# Tuning a nanobody against a streptococcal acetyltransferase

The nanobody covers a patch of helices, loops and strands on a GNAT family acetyltransferase from Streptococcus. This surface is rich in acidic side chains, with hydrophobic and aromatic residues among them.

Target sequence: MAITGIEQADILEIDKQVRLRRYDGQHDFSFEWHQDLELVWLIDGDQERYSLDLLNRMYDYLSKNGECYFIEIFEDNQFIPIGDVTLFADDFAIAIGDKRYWKKGIGTKVLQRMIERAREVGLEEIPVEEIYDWNTGPRKLFEKCGFEAVEKTKKGWSYKMIL

Starting nanobody: QVQLVESGGGLVQAGGSLRLSCAASGSIFFILRAGWYRQAPGKERELVAAISNDGSTNYADSVKGRFTISRDNAKNTVYLQMNSLKPEDTAVYYCNFKVFETFKRGGNKEDYWGKGTPVTVSS

The predicted pose of the binder on its target:
Amino acid sequence: MAITGIEQADILEIDKQVRLRRYDGQHDFSFEWHQDLELVWLIDGDQERYSLDLLNRMYDYLSKNGECYFIEIFEDNQFIPIGDVTLFADDFAIAIGDKRYWKKGIGTKVLQRMIERAREVGLEEIPVEEIYDWNTGPRKLFEKCGFEAVEKTKKGWSYKMIL
Amino acid sequence: QVQLVESGGGLVQAGGSLRLSCAASGSIFFILRAGWYRQAPGKERELVAAISNDGSTNYADSVKGRFTISRDNAKNTVYLQMNSLKPEDTAVYYCNFKVFETFKRGGNKEDYWGKGTPVTVSS
Repeated sequence: MAITGIEQADILEIDKQVRLRRYDGQHDFSFEWHQDLELVWLIDGDQERYSLDLLNRMYDYLSKNGECYFIEIFEDNQFIPIGDVTLFADDFAIAIGDKRYWKKGIGTKVLQRMIERAREVGLEEIPVEEIYDWNTGPRKLFEKCGFEAVEKTKKGWSYKMIL
Repeated sequence: QVQLVESGGGLVQAGGSLRLSCAASGSIFFILRAGWYRQAPGKERELVAAISNDGSTNYADSVKGRFTISRDNAKNTVYLQMNSLKPEDTAVYYCNFKVFETFKRGGNKEDYWGKGTPVTVSS
């Protein structure tokens, strides 16, 4: 769903191995990611496994209020989903659910492509509502890509990047 | 503003049953986790029963097999069925909801507490 009246793209190309595919209403494969308490802690700041009801409500929200994409990796002659990324007018979120692909530079590629997408849709900045103090990987990723801390929050800092 | 309202408490004879309800007034997006706590005079508040968003439950040993927690997400209501009540169950019972304030990733979560409903079990 467009956040600026501009239609969301079906595919955002990155390279031969990584692409972003528009959320199409099918997310059952991500249920297992949300059973992992380490992942849930890093993205939600809580240790509560998702029910299917919660999972459905979350993706419904993401797709209605932002540009939601699955992060896909080319493996075994097909693209498989490993995470998601959503651009909102007032926030940005990325989660790599498949731990095999952590610390492989994929987050950087995704964030850089989404910065380009934000420019394409005419945003003047990309805000991030909160990066938790304990979530050092995402903090380093965002800072490396040009995001700067703005103000202290309850559990961390807000960030933004001027485009 | 969200307020939690307990009901169903009162006076009951030992061996009897009560069903407590806890309902939220105001807008709640999603109850992530809910629990019932109790506090007898001069004692610390203790967990009685808890239920997660996936339906899994946890009970204090002293009530296991006698009490059942359940939830109705459509009504934003949580119940505690208390059977085979004993005088030792006499306390003020409090409900607690941990609530998502929004469904976006990393959204804020808040704890709300009810004001309590007294339960007295006479011998």

The binder's CDR1 and CDR2 meet the target from the loop carrying D46, E48 and S51 to the helix carrying L54 and R57. CDR3 reaches across to the target's strand residues D84, A93 and A95. Numbering is sequential along each chain and follows no antibody scheme.

The structures and binding effects, however plausible, are predictions and not measurements. Each step mutates the working design, the best binder so far. Mutated residues always belong to the binder, and the partners they touch to the target.

## Step 1: L32M and R105K

L32 in CDR1 rests against E48. R105 in CDR3 forms a salt bridge with D84, hydrogen bonds to H34 and Y59, and lies against I43, M58, A93 and A95. Between this variant and the working design, the predicted advantage goes to the working design.

M32 keeps E48 and adds L54, but K105 finds no stable partner. Charge alone is probably insufficient here: lysine lacks arginine's flat guanidinium group, which donates hydrogen bonds in several directions.

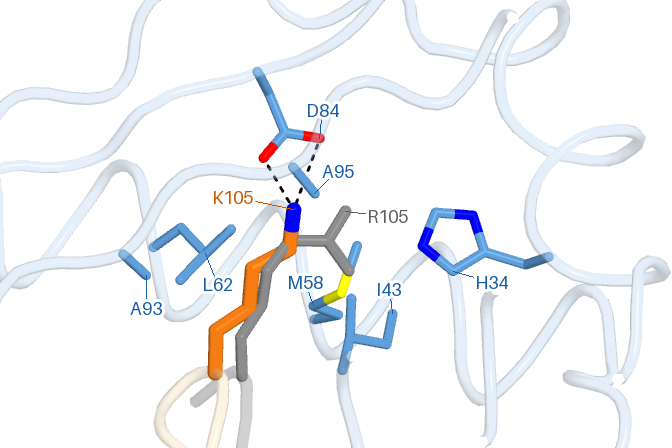
R105K, with the old side chain gray, the new one orange, and target residues including H34, M58 and D84 blue. Dashes in these pictures mark polar contacts in a single prediction; the discussion ignores those that don't recur across predictions.

## Step 2: R33A and R105K

R33 in CDR1 forms salt bridges with D46 and E48, while R105 pairs with D84. If the binder takes on both mutations, its engagement is expected to be severely impaired.

A33 only grazes E48, and K105 again has no lasting contact. The larger loss than in step 1 suggests that R33's pairing with the acidic loop also matters.

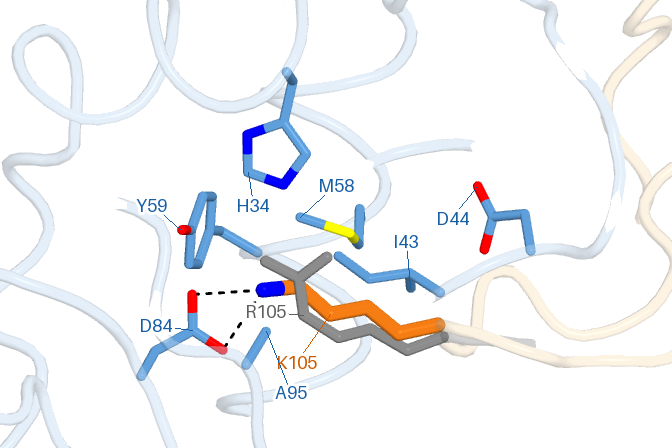
R105K among target residues H34, D44, Y59 and D84.

## Step 3: F103M and G106M

In CDR3, F103 leans on L54, R57 and Y61, and the backbone of G106 hydrogen bonds to I43 and D44. The variant brings no predicted gain or loss, so the working design stays.

M103 settles against Y50, M58 and Y61, suggesting that another hydrophobic side chain can serve here. M106 keeps the backbone bond to I43 but loses the one to D44.

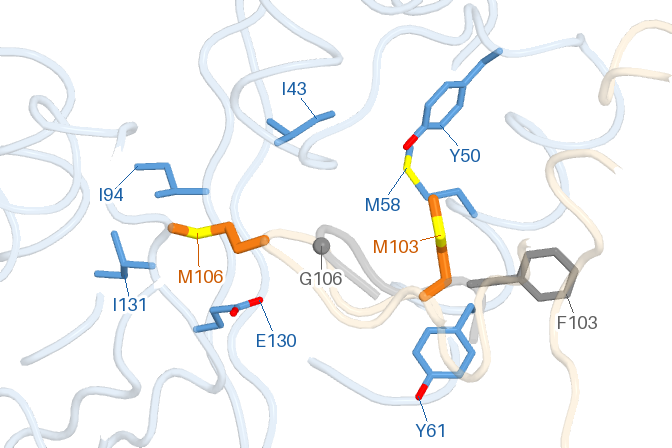
F103M and G106M with target residues I43, Y50, M58 and Y61.

## Step 4: R33K, N53R and F103W

N53 in CDR2 hydrogen bonds to E48, S51 and the backbone of R49 and S51. R33 pairs with the acidic loop, and F103 covers L54, R57 and Y61. In predicted binding, the working design holds a large advantage over this variant.

No reliable placement emerges, so new contacts cannot be read. Arginine may be too long for asparagine's close hydrogen bonds, though any of these mutations could contribute.

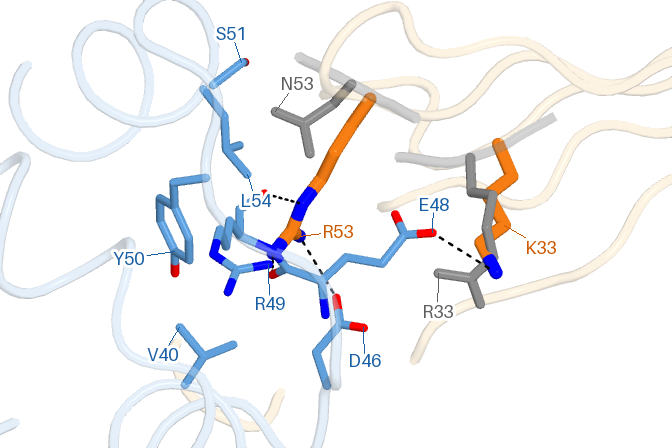
N53R and R33K with target residues D46, E48, R49 and S51.

## Step 5: L32M, N53R and E110I

L32 touches E48, N53 bonds to the loop around S51, and E110 in CDR3 forms a salt bridge with K154. With these mutations, engagement is predicted to be greatly impaired.

The binding mode is again uncertain. N53R is shared with step 4, which makes it a suspect, but isoleucine also removes the charge that paired with K154.

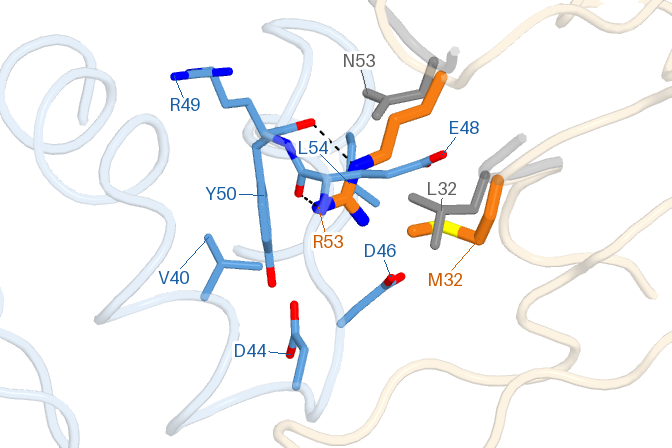
N53R and L32M with target residues E48, R49, Y50 and L54.

## Step 6: N53Y and K109S

N53 holds the target's loop backbone. K109 in CDR3 lies along D44 and D46 and hydrogen bonds to the D44 backbone. This variant is dropped, as it is computed to bind far worse.

It has no dependable position on the target. Tyrosine, like arginine, may be too bulky to replace N53, although K109S could share the blame.

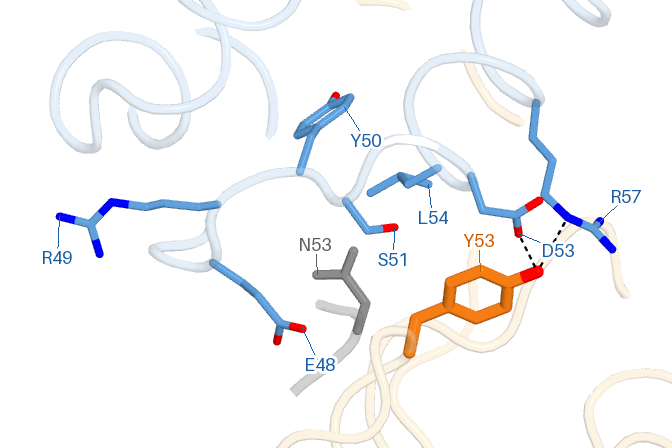
N53Y with target residues E48, R49, S51 and L54.

## Step 7: G107R and K109S

G107 in CDR3 has no stable contact, while K109 lies along D44 and D46. Against the working design, the predicted advantage goes to the variant, and both mutations are carried forward.

R107 forms a salt bridge with D44 and a hydrogen bond to Y50, while S109 only brushes D46 and K154. The binder's N108 also gains a hydrogen bond to the target's E130. The positive charge has plausibly moved to a better spot for reaching the acidic loop. Since K109S is tolerated here, N53Y becomes the likelier culprit in step 6.

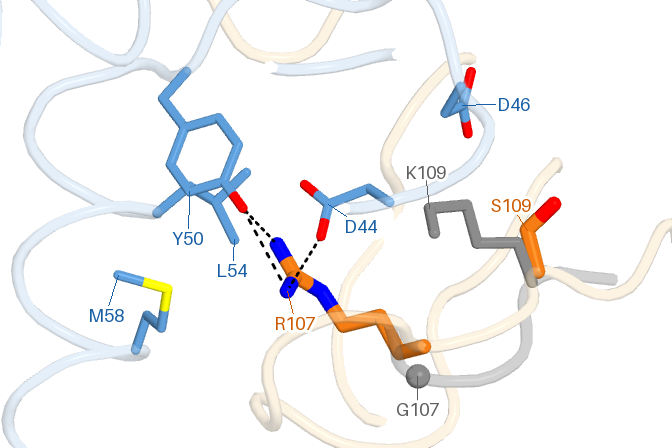
G107R and K109S with target residues D44, D46 and Y50.

## Step 8: F30Y, F100L and T102D

F30 in CDR1 sits against L54 and R57. In CDR3, F100 touches L54 and T102 skims Y61. If the binder adopts these mutations, its engagement is expected to be enhanced, so all join the working design.

Y30 keeps the ring's contacts and adds a hydrogen bond to the target's D53. L100 hardly reaches L54, and D102 has no stable partner. Elsewhere in the binder, R107 adds a salt bridge to D46 and N108 loses its bond to E130. The new hydroxyl and better seated arginine may explain the gain, but no mutation is isolated.

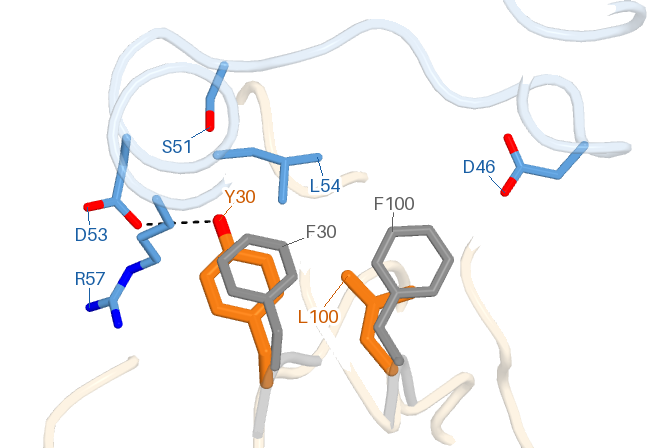
F30Y and F100L with target residues D53, L54 and R57.

## Step 9: Y30W and K104T

Y30 bonds to D53 and covers L54 and R57. K104 in CDR3 lies on Y61 and forms salt bridges with D91 and E129. The variant is set aside, with much weaker predicted binding.

W30 touches the same residues without the hydrogen bond, and T104 scarcely reaches lysine's former partners. Losing a long, positive side chain beside these acids is a likely cost, and the larger ring may add to it.

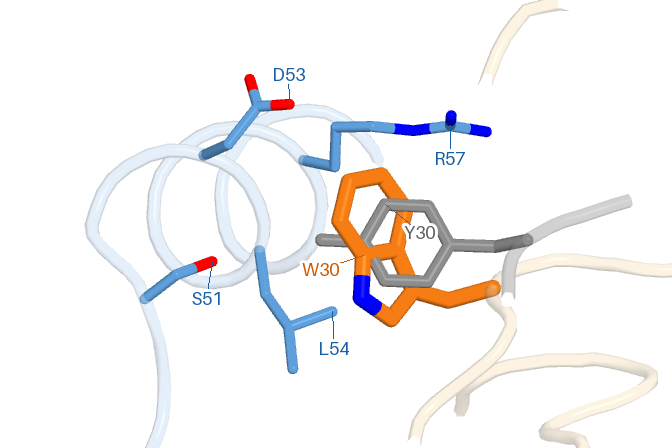
Y30W with target residues S51, D53, L54 and R57.

## Step 10: D54H and R105W

The binder's D54, in CDR2, touches S51, and R105 fills the site around D84. Compared with this variant, the working design has a wide predicted lead.

The variant cannot be placed reliably. Tryptophan offers hydrophobic surface but no charge for D84, which probably matters more than the change at D54.

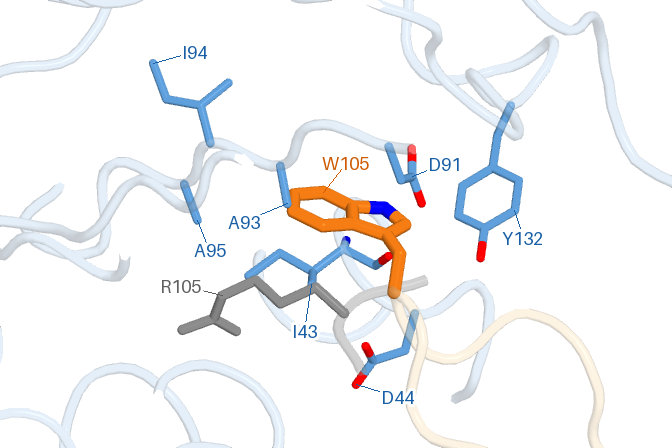
R105W with target residues I43, A93, A95 and Y132.

## Step 11: L32I, L100Y and R105Y

L32 rests on E48, L100 grazes L54, and R105 links D84, H34 and Y59. With these mutations, modelled engagement falls sharply.

No trustworthy complex results. Tyrosine can hydrogen bond but cannot replace arginine's salt bridge, a plausible cause that remains entangled with the other mutations.

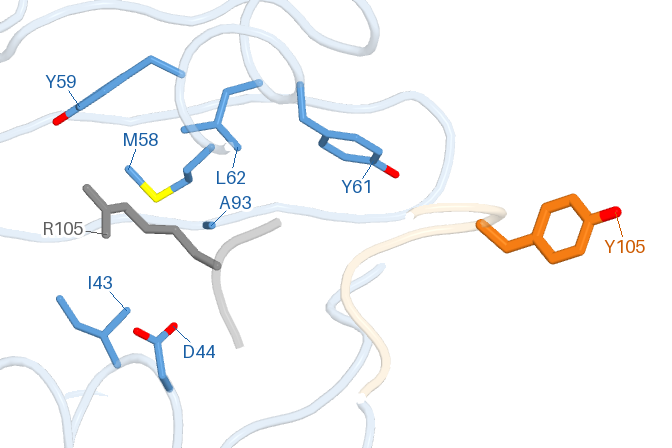
R105Y, with the variant laid onto the earlier design's pose, near target residues I43, M58, Y59 and A93.

## Step 12: D54N and G106K

D54 touches S51, and G106 bonds through its backbone to I43 and D44. This variant is dropped, since it is predicted to bind worse.

N54 still touches S51. K106 gives up the glycine's bonds for a salt bridge with D91, a hydrogen bond to the F92 backbone and contact with E130. Methionine kept the I43 bond in the tie of step 3, so that bond may matter more than glycine itself.

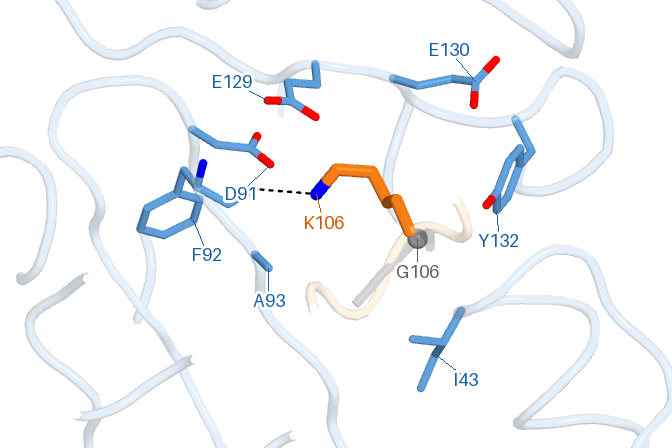
G106K with target residues I43, D91, F92 and E130.

## Step 13: K104R and R105K

K104 pairs with D91 and E129, and R105 with D84; swapping them preserves net charge. Between the swap and the working design, predicted binding strongly favors the working design.

The binder shifts on the target. R104 bonds to Y61 but makes no salt bridge, and K105 merely skims E129 and E130. The shape and placement of each charged group appear to count for more than total charge.

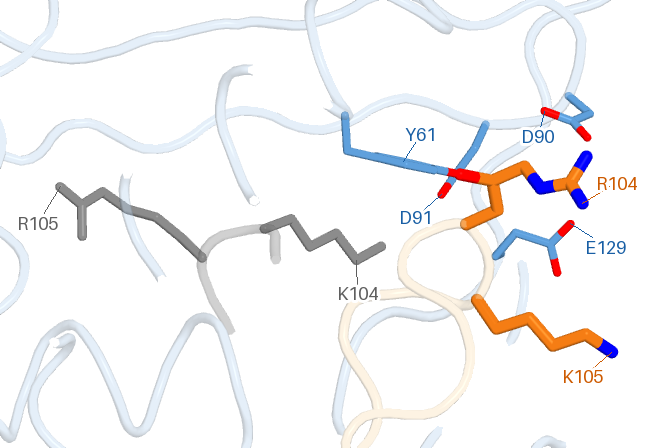
R105K and K104R, with the old binder laid onto the new pose, near target residues Y61, D90, D91 and E129.

## Step 14: N53H, F103P and R105P

N53 bonds to R49 and S51 and touches L54, F103 covers L54, R57 and Y61, and R105 reaches D84. If the binder takes on this set, its engagement is expected to suffer greatly.

The bound arrangement is unresolved. The prolines remove large contacting side chains and probably constrain the CDR3 backbone, while histidine may disturb the CDR2 bonds.

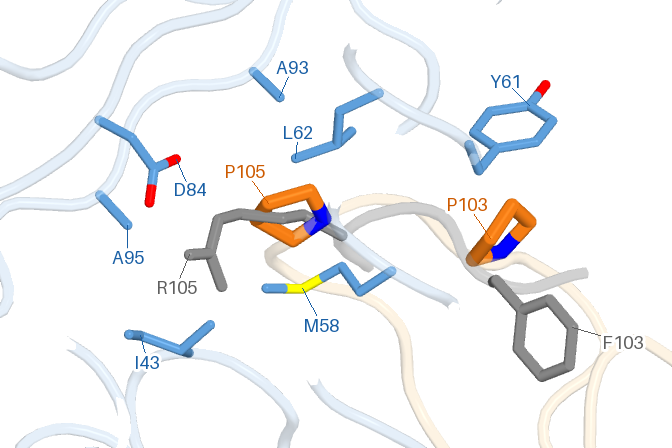
R105P and F103P with target residues I43, M58, Y61 and D84.

## Step 15: F29L and N108E

F29 in CDR1 has no lasting contact, and N108 in CDR3 just brushes E129. The variant is a keeper: it is predicted to bind better and becomes the working design.

L29 likewise has no stable partner, and E108 sits near the like charge of E130, normally a penalty. The binder's Y30 switches its hydrogen bond from D53 to S51, and its R107 gains one to the E48 backbone. These contacts do not clearly explain the gain.

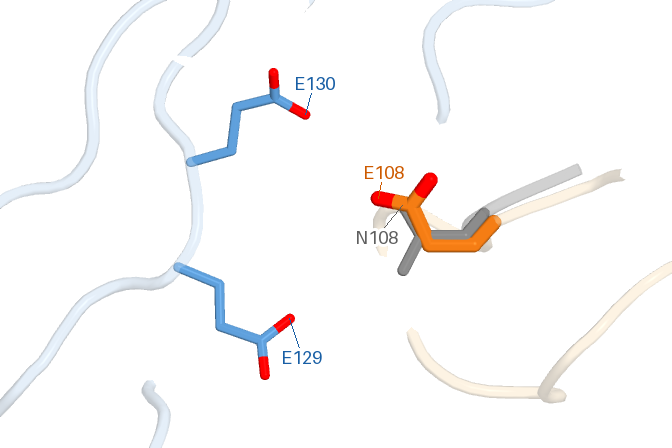
N108E with target residues E129 and E130.

## Step 16: Y30E and R107Q

Y30 bonds to S51 and lies against L54 and R57. R107 forms salt bridges with D44 and D46 and bonds to Y50 and the E48 backbone. Against this variant, the computed advantage lies heavily with the working design.

No convincing placement is found. Removing a positive charge and trading an aromatic ring for an acid probably both suit this acidic surface poorly.

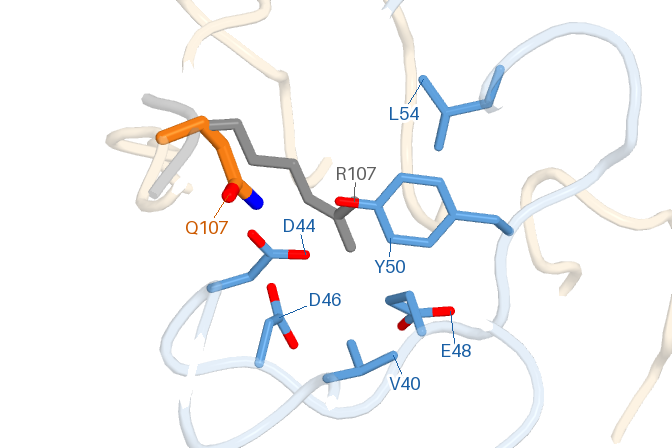
R107Q with target residues D44, D46, E48 and Y50.

## Step 17: L32H and R105F

L32 touches E48, while R105 engages D84, H34, Y59 and their hydrophobic neighbors. With both mutations, engagement is predicted to be much weaker.

The binder moves. H32 bonds to D46, and F105 lies against A93, I94, I131 and P138 with a backbone bond to F92. The binder's G106 loses its backbone bonds, and its K104 loses E129. The new hydrophobic contacts apparently cannot repay the lost polar network.

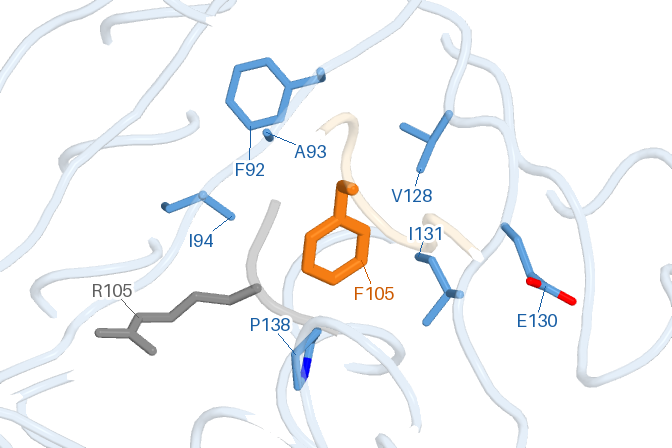
R105F, with the old binder laid onto the new pose, near target residues F92, A93, I94, I131 and P138.

## Step 18: S52A, R105Y and R107L

S52 in CDR2 hydrogen bonds to E48, R105 pairs with D84, and R107 with D44 and D46. This variant is discarded, with far poorer predicted binding.

Its position on the target is uncertain. Each mutation removes a partner for a target acid, which is the likely reason.

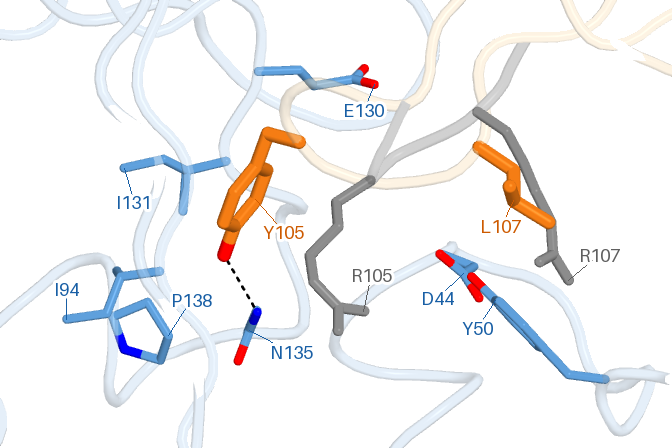
R105Y and R107L with target residues D44, Y50, I94 and I131.

## The resulting design

The best design comes from step 15 and carries F29L, F30Y, F100L, T102D, G107R, N108E and K109S. It is predicted to bind far better than the starting nanobody, and its interface is modelled with confidence.

Final sequence: QVQLVESGGGLVQAGGSLRLSCAASGSILYILRAGWYRQAPGKERELVAAISNDGSTNYADSVKGRFTISRDNAKNTVYLQMNSLKPEDTAVYYCNFKVLEDFKRGRESEDYWGKGTPVTVSS

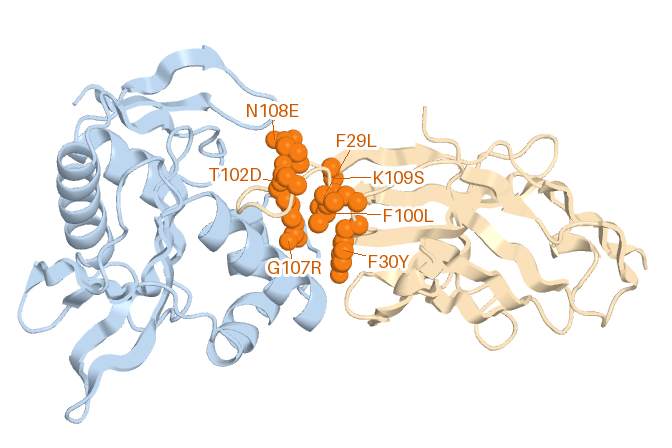
The final complex, with the target pale blue, the binder pale orange, and side chains that differ from the start as orange spheres.

## What this target wants from a binder

Because the mutations came in groups, preferences at single positions are inferences. The predictions favor a CDR3 that places long, positive side chains beside particular target acids: R105 at D84, R107 at D44 and D46, and K104 at E129. Arginine at 105 has the strongest support, since every variant replacing it fared worse, even with lysine. Position 106 appears to need its backbone bond to the target's I43, and position 103 suits a hydrophobic residue such as phenylalanine or perhaps methionine.

In the other binder loops, the predictions favor tyrosine at 30 against the target's L54 and R57, arginine at 33 and serine at 52 beside its E48, and a compact asparagine at 53 bonding to its loop backbone. They argue against larger residues at 53, aromatic rings or proline at 105, lysine at 106, and removing the positive charge at 33, 104 or 107.